Interviewer: What is the target?

Designer: It is an IS116/IS110/IS902 family transposase from Actinomycetes, possibly just one domain. The site is largely helical, with tyrosines set among many arginines.

Interviewer: The target sequence is: MQLQDNHQQLRTLANHAAPGLQELPGIGPVAAAIIVCAYSQAGRIRSEAAFAALGGVAPIPASSGNTTRHRLSRAGDRQLNRAFDIIVRTRMISDPTTRTYVARRTAEGMTTRETRRCLKRYVCRSVFRHLQAAA

The starting binder, a nanobody, is: QVQLVESGGGLVQPGGSLRLSCAASGSKYEMDDMGWYRQAPGEQRESVASMEVLESPRYADSVKGRFTISRDNAKNTVALQMNSLKPEDTAVYYCHASREGDDGEVDYWGQGTQVTVSS

This is the structural model for those sequences.
């Protein structure tokens, strides 16, 4: 009973702060709340690349074994990365388009772990575009 | 070596139509995303239409309802059907494709094809 009430309150608050975010596949009230909090605490995020860096999903450059990406340690950074991971894992189970993508990348020789990293970058871009359009 | 080869540009009267086509040759793999950008003289390059692998097609507001993007994933081709063309659509149109990998994103660009809409 009380867990269901807390979820409903989170759903309502997240919809107020970021209308329509929870309509994206795999984004429930908890993930939406984490995303909104991280986006708000970071201030003005001006690009997909900056949001990817905040979420710890920016790709490692192909030529740089040692390119160090300095991220400020923030509570939102780790929770945002976890929210993206939860969304990806949910989509891999329940979203037919994501399952088709995974099947193709597997046939091309990618591991499930490698494919999840690619999917996190797509989730990050989709979320950022949504947040920018709603702002 | 992957190359994007564009075709279909040219000169057309206002209200006319053109179909741009682009093929990603030399790739063993299907592209994740394909799309079209354009750049008019003195302006920044802007997205016109795109088909990303996990998203619905997206269009710039200025072309919605007039332009239709389509792709053939087996052939790594993307096309842009441009109807009801206006002088404001005059630009160099660039094919774009990209692919996500564990070691980063790789972007590919065509050399561009001129579209001129004038009476």
């Amino acid at each position: 009973m009380q867990l269901q009430d807390n979820h409903q309150q989170l759903r309502t608050l997240a919809n107020h702060a970021a209308p329509g975010l929870q309509e994206l596949p795999g984004i429930g009230p908890v993930a939406a709340a984490i995303i909104v909090c991280a986006y708000s605490q970071a201030g003005r995020i001006r690009s997909e690349a900056a949001f990817a860096a905040l979420g710890g999903v920016a790709p490692i450059p192909a030529s740089s074994g040692n390119t160090t990406r300095h991220r400020l340690s923030r509570a939102g950074d780790r929770q945002l990365n976890r929210a993206f991971d939860i969304i990806v894992r949910t989509r891999m189970i329940s979203d037919p388009t994501t399952r088709t993508y995974v099947a193709r990348r597997t046939a091309e020789g990618m591991t499930t772990r490698e494919t999840r990293r690619c999917l996190k970058r797509y989730v990050c871009r989709s979320v950022f575009r949504h947040l920018q359009a709603a702002a | 070596q992957v190359q994007l080869v564009e075709s279909g540009g040219g000169l057309v009267q206002p209200g006319g139509s053109l179909r741009l086509s682009c093929a990603a040759s030399g790739s063993k793999y299907e592209m994740d995303d394909m799309g079209w950008y354009r750049q008019a003289p003195g302006e920044q390059r802007e997205s016109v239409a795109s088909m990303e692998v996990l998203e619905s097609p997206r269009y710039a507001d200025s072309v919605k309802g007039r332009f239709t993007i389509s792709r053939d994933n087996a052939k790594n081709t993307v096309a842009l059907q441009m109807n009801s063309l206006k002088p404001e659509d005059t630009a160099v149109y660039y094919c774009h494709a990209s692919r996500e990998g564990d070691d980063g994103e790789v972007d590919y660009w065509g050399q561009g094809t001129q579209v001129t809409v004038s009476s």

How are the mutants judged?

Designer: Structures and outcomes alike come from a computer model, with nothing measured in a lab. Each mutant is made from, and compared with, the baseline, meaning the best design so far. Numbering is sequential along each chain and follows no antibody scheme.

Interviewer: What does Asp32→Ser do in the binder's CDR1 loop?

Designer: The predicted effect is strongly negative. Asp32 forms salt bridges with target Arg104 and Arg105, and with serine the model cannot place the binder reliably. A neutral hydroxyl probably cannot replace a carboxylate beside these arginines.

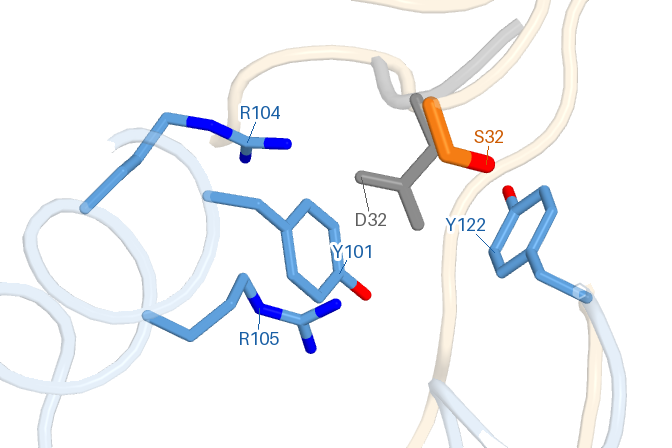
Asp32→Ser laid onto the baseline pose near target Arg104 and Arg105, with the old side chain gray, the new one orange and target residues blue. Dashes in these pictures mark polar contacts in a single prediction; the discussion ignores those that don't recur across predictions.

Interviewer: And Arg58→Tyr, in CDR2?

Designer: Computed binding goes down sharply, leaving no dependable pose. Binder Arg58 lies near target Arg129, so removing a like charge might seem helpful. The contacts don't explain this loss.

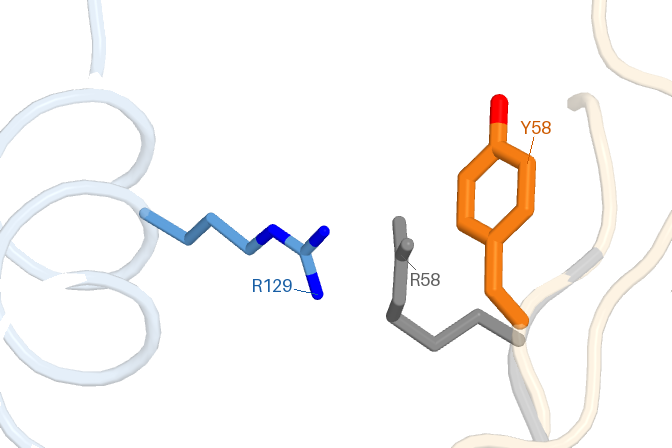
Arg58→Tyr beside target Arg129.

Interviewer: What about Asp102→Arg, in CDR3?

Designer: This mutant is predicted to bind better and becomes the baseline. Aspartate pairs with target Arg117 but lies against the negative Glu114. Arginine instead forms a salt bridge with Glu114, rests against target Met110 and hydrogen-bonds to the backbone of target Gly109, which may contribute. Other contacts shift too: binder Asp32 gains a hydrogen bond to target Tyr101, while binder Asp33 leaves target Tyr122.

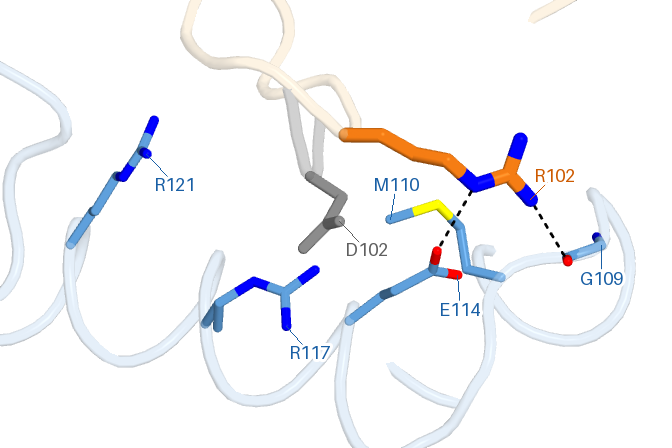
Asp102→Arg with target Gly109, Met110, Glu114 and Arg117.

Interviewer: How about Pro57→Thr in CDR2 with Glu105→Arg in CDR3?

Designer: Computed binding is essentially unchanged, so neither is kept. Position 57 makes no lasting contact with either residue. Binder Glu105 has none in this baseline, and the arginine pairs with target Glu48 while approaching target Arg125, so attraction and repulsion may cancel.

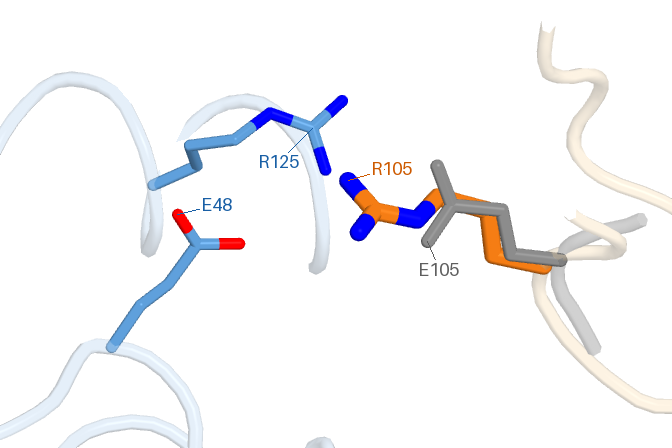
Glu105→Arg with target Glu48 and Arg125.

Interviewer: What happens with Val53→Thr and Leu54→Glu?

Designer: The modelled interface deteriorates severely, and the binder's placement becomes uncertain. In this CDR2 pair, Val53 lies against target Tyr101 and Tyr122, and Leu54 against target Thr97, Thr98 and Tyr122. Polar groups probably pay a price for shedding water there, though the two substitutions cannot be separated.

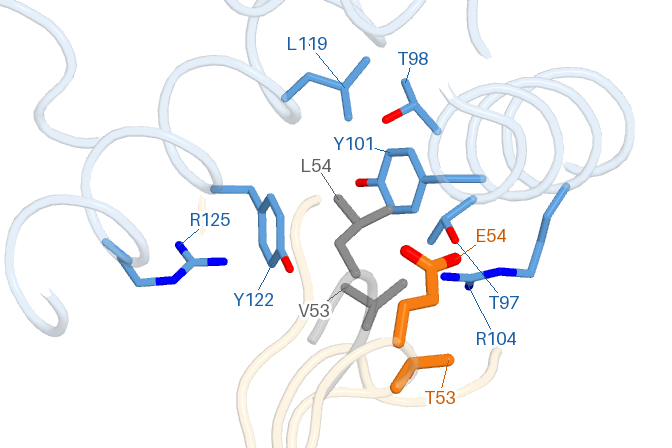
Val53→Thr and Leu54→Glu with target Thr97, Thr98, Tyr101 and Tyr122.

Interviewer: And Asp32→Leu with Leu54→Arg?

Designer: That mutant is predicted to bind far worse, with no trustworthy pose. Leucine cannot reproduce Asp32's salt bridges or its hydrogen bonds to target Tyr101 and Tyr122. Arginine at 54 replaces hydrophobic packing with positive charge at an already positive site. Either could be responsible.

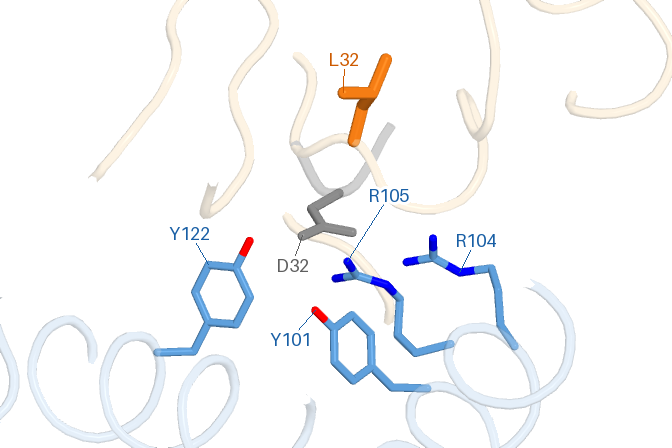
Asp32→Leu laid onto the baseline pose, with target Tyr101, Arg104, Arg105 and Tyr122.

Interviewer: What does Asp33→Glu do in CDR1?

Designer: It is predicted to diminish binding greatly. In this baseline Asp33 forms a salt bridge with target Arg125, whereas the mutant cannot be positioned with confidence. Glutamate keeps the charge but is one methylene longer, which suggests that reach matters here.

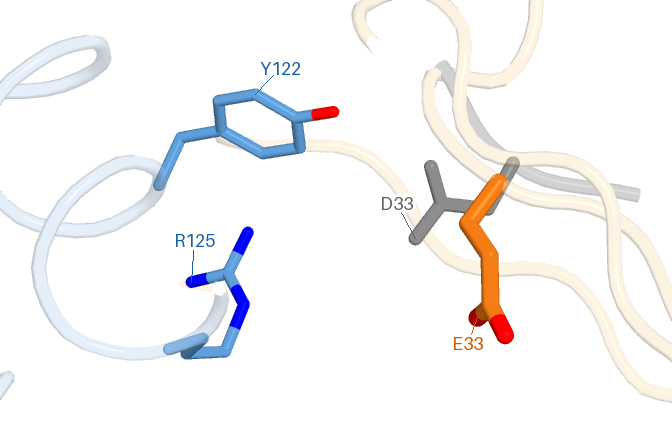
Asp33→Glu with target Tyr122 and Arg125.

Interviewer: What about Glu55→Asp, Glu100→Met and Glu105→Arg together?

Designer: The modelled interface improves, and all three enter the baseline. In CDR3, Met100 gives up a salt bridge to target Arg121 but keeps the backbone hydrogen bond to target Arg105 and the packing against target Cys118, Arg121 and Tyr122. In CDR2, Asp55 only grazes target Ser126, where glutamate makes a hydrogen bond. The binder's new Arg105 sits near target Arg125. Methionine may suit its partly nonpolar surroundings, but no substitution can take sole credit.

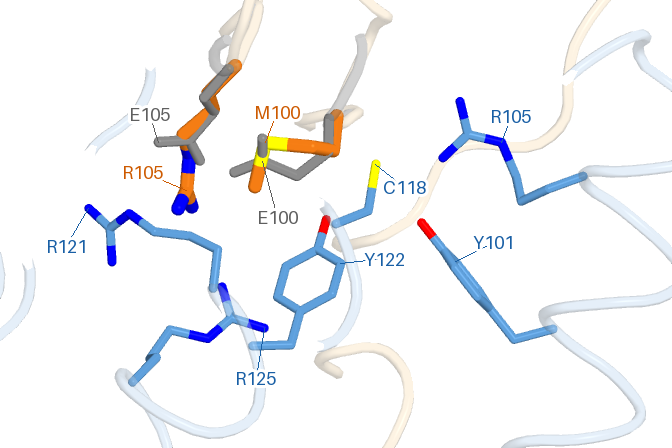
Glu100→Met and Glu105→Arg with target Cys118, Arg121, Tyr122 and Arg125.

Interviewer: And Glu52→Asn, in CDR2?

Designer: Computed binding goes down. Glu52 forms salt bridges with target Arg125 and Arg129, while the shorter, neutral asparagine merely brushes target Tyr122 and Arg125. The lost charge pairing is the likely cause.

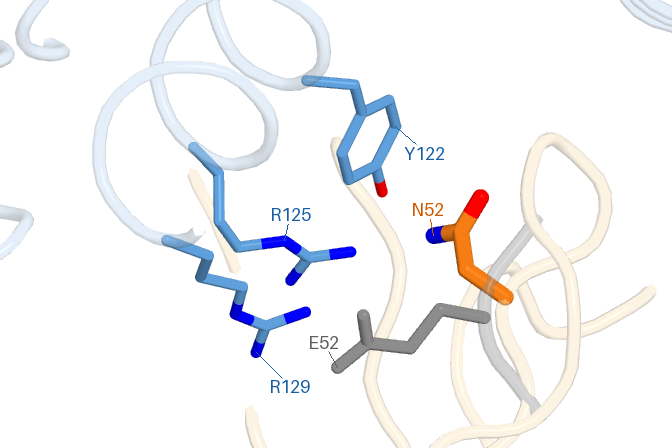
Glu52→Asn with target Tyr122, Arg125 and Arg129.

Interviewer: How does Gly101→Leu fare in CDR3?

Designer: The predicted effect is neutral, and glycine stays. Glycine makes only glancing contact with target Arg105 and Cys118. Leucine does likewise and also skims target Arg121, so its bulk apparently finds little to grip.

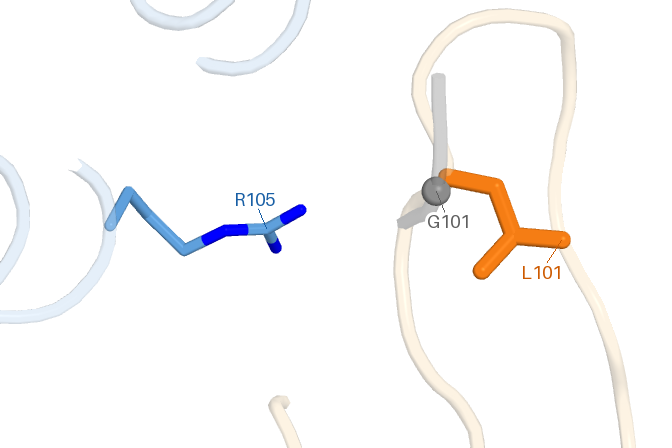
Gly101→Leu beside target Arg105.

Interviewer: What about Asp32→Asn, Arg58→Thr and Asp103→Lys?

Designer: Computed binding falls steeply, and no reliable pose emerges. Asparagine resembles Asp32 in shape but lacks the charge for its salt bridges. However, binder Arg58, which rests against target Arg129, is also sensitive to substitution, so the cause is unclear. Asp103, in CDR3, has no stable contact to lose.

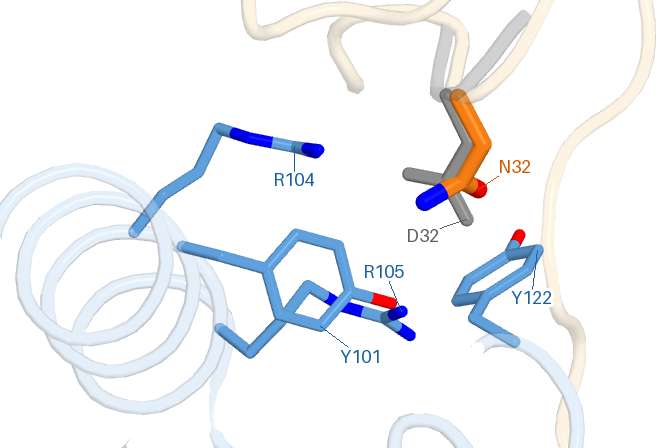
Asp32→Asn laid onto the baseline pose near target Arg104 and Arg105.

Interviewer: And Tyr29→Phe, Glu52→Ile and Met100→Glu?

Designer: Their predicted effect is strongly negative. In CDR1, Phe29 preserves the packing against target Glu108. Glu100 regains its salt bridge to target Arg121, while Ile52 touches target Arg129 but forms neither of Glu52's salt bridges. That loss echoes Glu52→Asn, though the other substitutions may contribute.

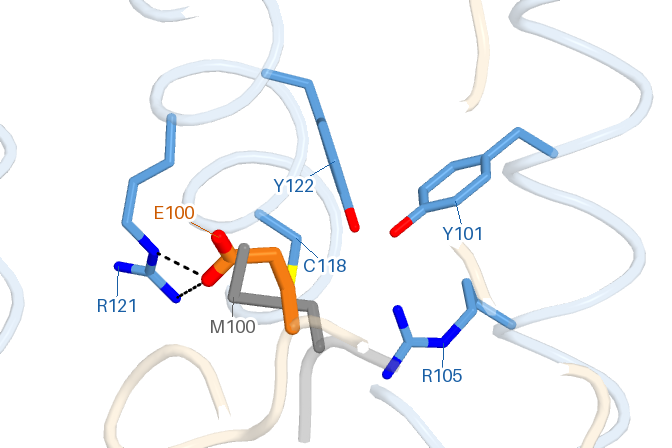
Met100→Glu with target Arg105, Cys118, Arg121 and Tyr122.

Interviewer: What happens with Asp32→Tyr and Arg102→Asp?

Designer: The mutant is predicted to bind much worse. The pose shifts, Tyr32 holds none of aspartate's contacts, and binder Glu30 loses its backbone hydrogen bond and packing with target Arg104. Position 102 swaps a salt bridge with target Glu114 for one with target Arg117. Given Asp32→Ser, I suspect position 32, but this pair doesn't isolate it.

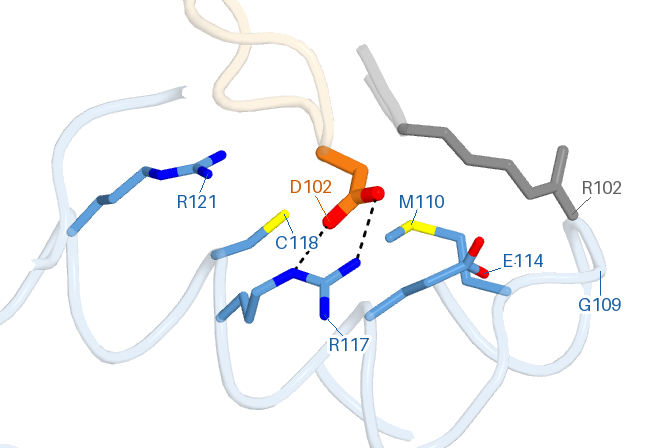
Arg102→Asp with target Glu114, Arg117 and Arg121.

Interviewer: How about Asp103→Asn?

Designer: Computed binding stays about level, so the baseline stands. Neither side chain engages the target consistently, which may be why removing this charge matters little.

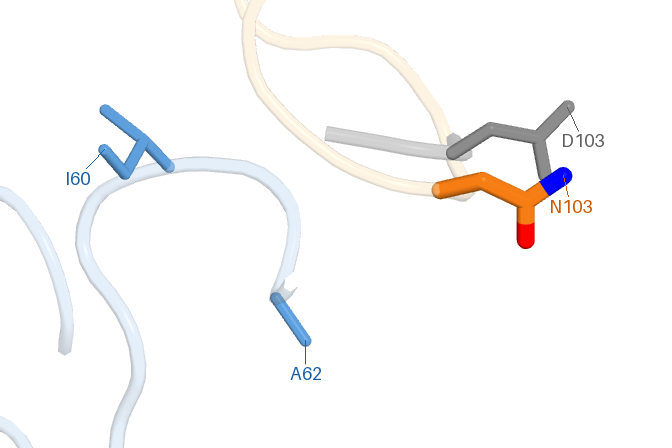
Asp103→Asn with target Ile60 and Ala62.

Interviewer: And Ser56→Gly with Arg102→Asp?

Designer: The pair is predicted to boost binding, and both are carried forward. Asp102 gives up arginine's contacts with target Gly109 and Met110 and its salt bridge to target Glu114, but pairs with target Arg117 and makes a backbone hydrogen bond to target Arg121. Position 56 has no persistent contact before or after, yet nearby Leu54 gains packing against target Tyr101 and Leu119. Glycine may let CDR2 settle differently, though that is not isolated. Since opposite substitutions at 102 each accompany a predicted gain, its preference may depend on the rest of the binder.

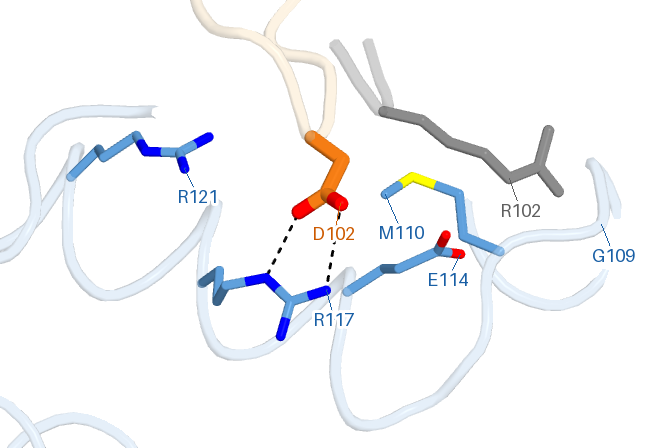
Arg102→Asp with target Gly109, Met110, Glu114, Arg117 and Arg121.

Interviewer: What do Met100→Glu and Gly101→Ile do?

Designer: The modelled interface deteriorates. Glu100 forms salt bridges with target Arg121 and Arg125 but loses methionine's packing against target Arg121 and Tyr122. Ile101 keeps glycine's backbone hydrogen bond to Arg121. Meanwhile, binder Asp32 loses contact with Tyr122, and binder Asp33 loses its salt bridge to Arg125. The new charge pairs may come at the expense of existing contacts, though either substitution could be involved.

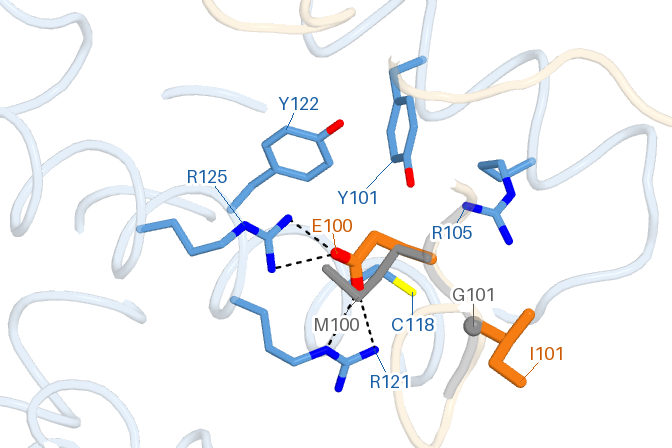
Met100→Glu and Gly101→Ile with target Cys118, Arg121, Tyr122 and Arg125.

Interviewer: What about Asp32→Val, Arg99→Glu and Gly101→Phe?

Designer: Computed binding drops far below the baseline, and the pose is uncertain. Valine cannot make Asp32's polar contacts. In CDR3, Arg99 pairs with target Glu108 despite lying near target Arg104 and Arg105, and glutamate would reverse those relationships. Phenylalanine adds bulk where the backbone meets target Arg121. Their shares cannot be separated.

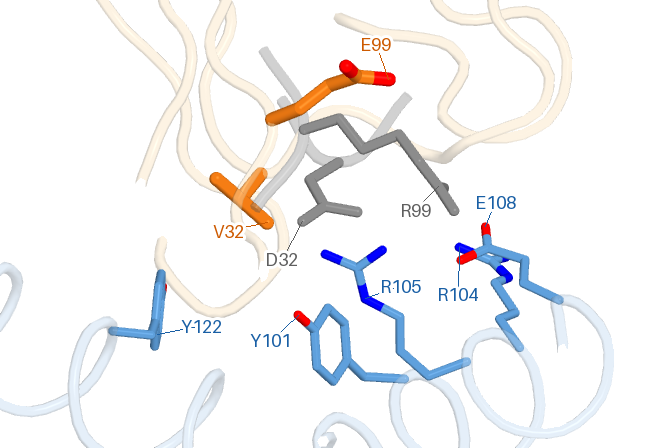
Asp32→Val and Arg99→Glu with target Arg104, Arg105 and Glu108.

Interviewer: And Asp32→Lys, Leu54→Tyr and Arg105→Ser?

Designer: They are predicted to diminish binding severely, with no credible placement. Lysine would face the target arginines that Asp32 attracts, and tyrosine may be too bulky for Leu54's niche. Serine removes a like charge near target Arg125, but any benefit is hidden in the combination.

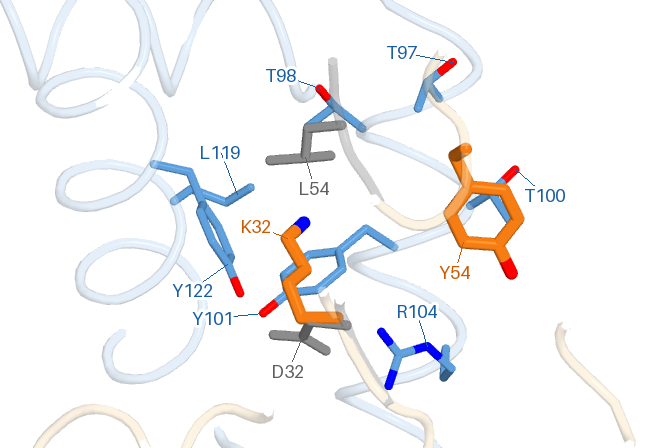
Leu54→Tyr and Asp32→Lys laid onto the baseline pose, with target Tyr101, Arg104, Leu119 and Tyr122.

Interviewer: Which design is best overall?

Designer: The one carrying Glu55→Asp, Ser56→Gly, Glu100→Met and Glu105→Arg, with position 102 back at aspartate. It is predicted to bind far better than the start, and its interface is modelled with confidence.

Its sequence is: QVQLVESGGGLVQPGGSLRLSCAASGSKYEMDDMGWYRQAPGEQRESVASMEVLDGPRYADSVKGRFTISRDNAKNTVALQMNSLKPEDTAVYYCHASRMGDDGRVDYWGQGTQVTVSS

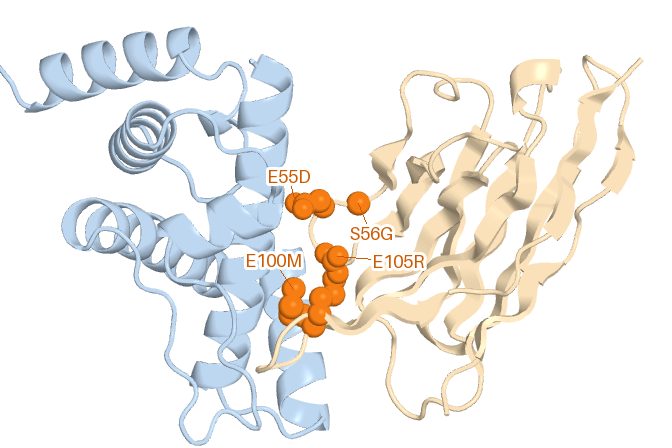
The whole final complex, with the target pale blue, the binder pale orange and side chains that differ from the start as orange spheres.

Interviewer: So what does this target want from a binder?

Designer: The predictions favor well-placed acids facing its arginines. Binder Asp32 pairs with target Arg104 and Arg105 and hydrogen-bonds to target Tyr101 and Tyr122, and every mutant replacing it is predicted to bind far worse. Binder Asp33 pairs with target Arg125, and binder Glu52 with target Arg125 and Arg129.

They also favor hydrophobic side chains around the target's tyrosines: binder Val53 and Leu54 against both rings, and Met100 against target Cys118, Arg121 and Tyr122, although that evidence comes from combined substitutions. Binder Arg58 is worth keeping despite its positive neighbor. There is more latitude in the binder at 102, which takes either charge depending on context, at 101, which tolerates leucine, and at 103, which tolerates asparagine.

The predictions argue against neutralizing binder Asp32 or Glu52, lengthening Asp33, making the hydrophobic CDR2 pair polar, or trading packing at 100 for extra salt bridges.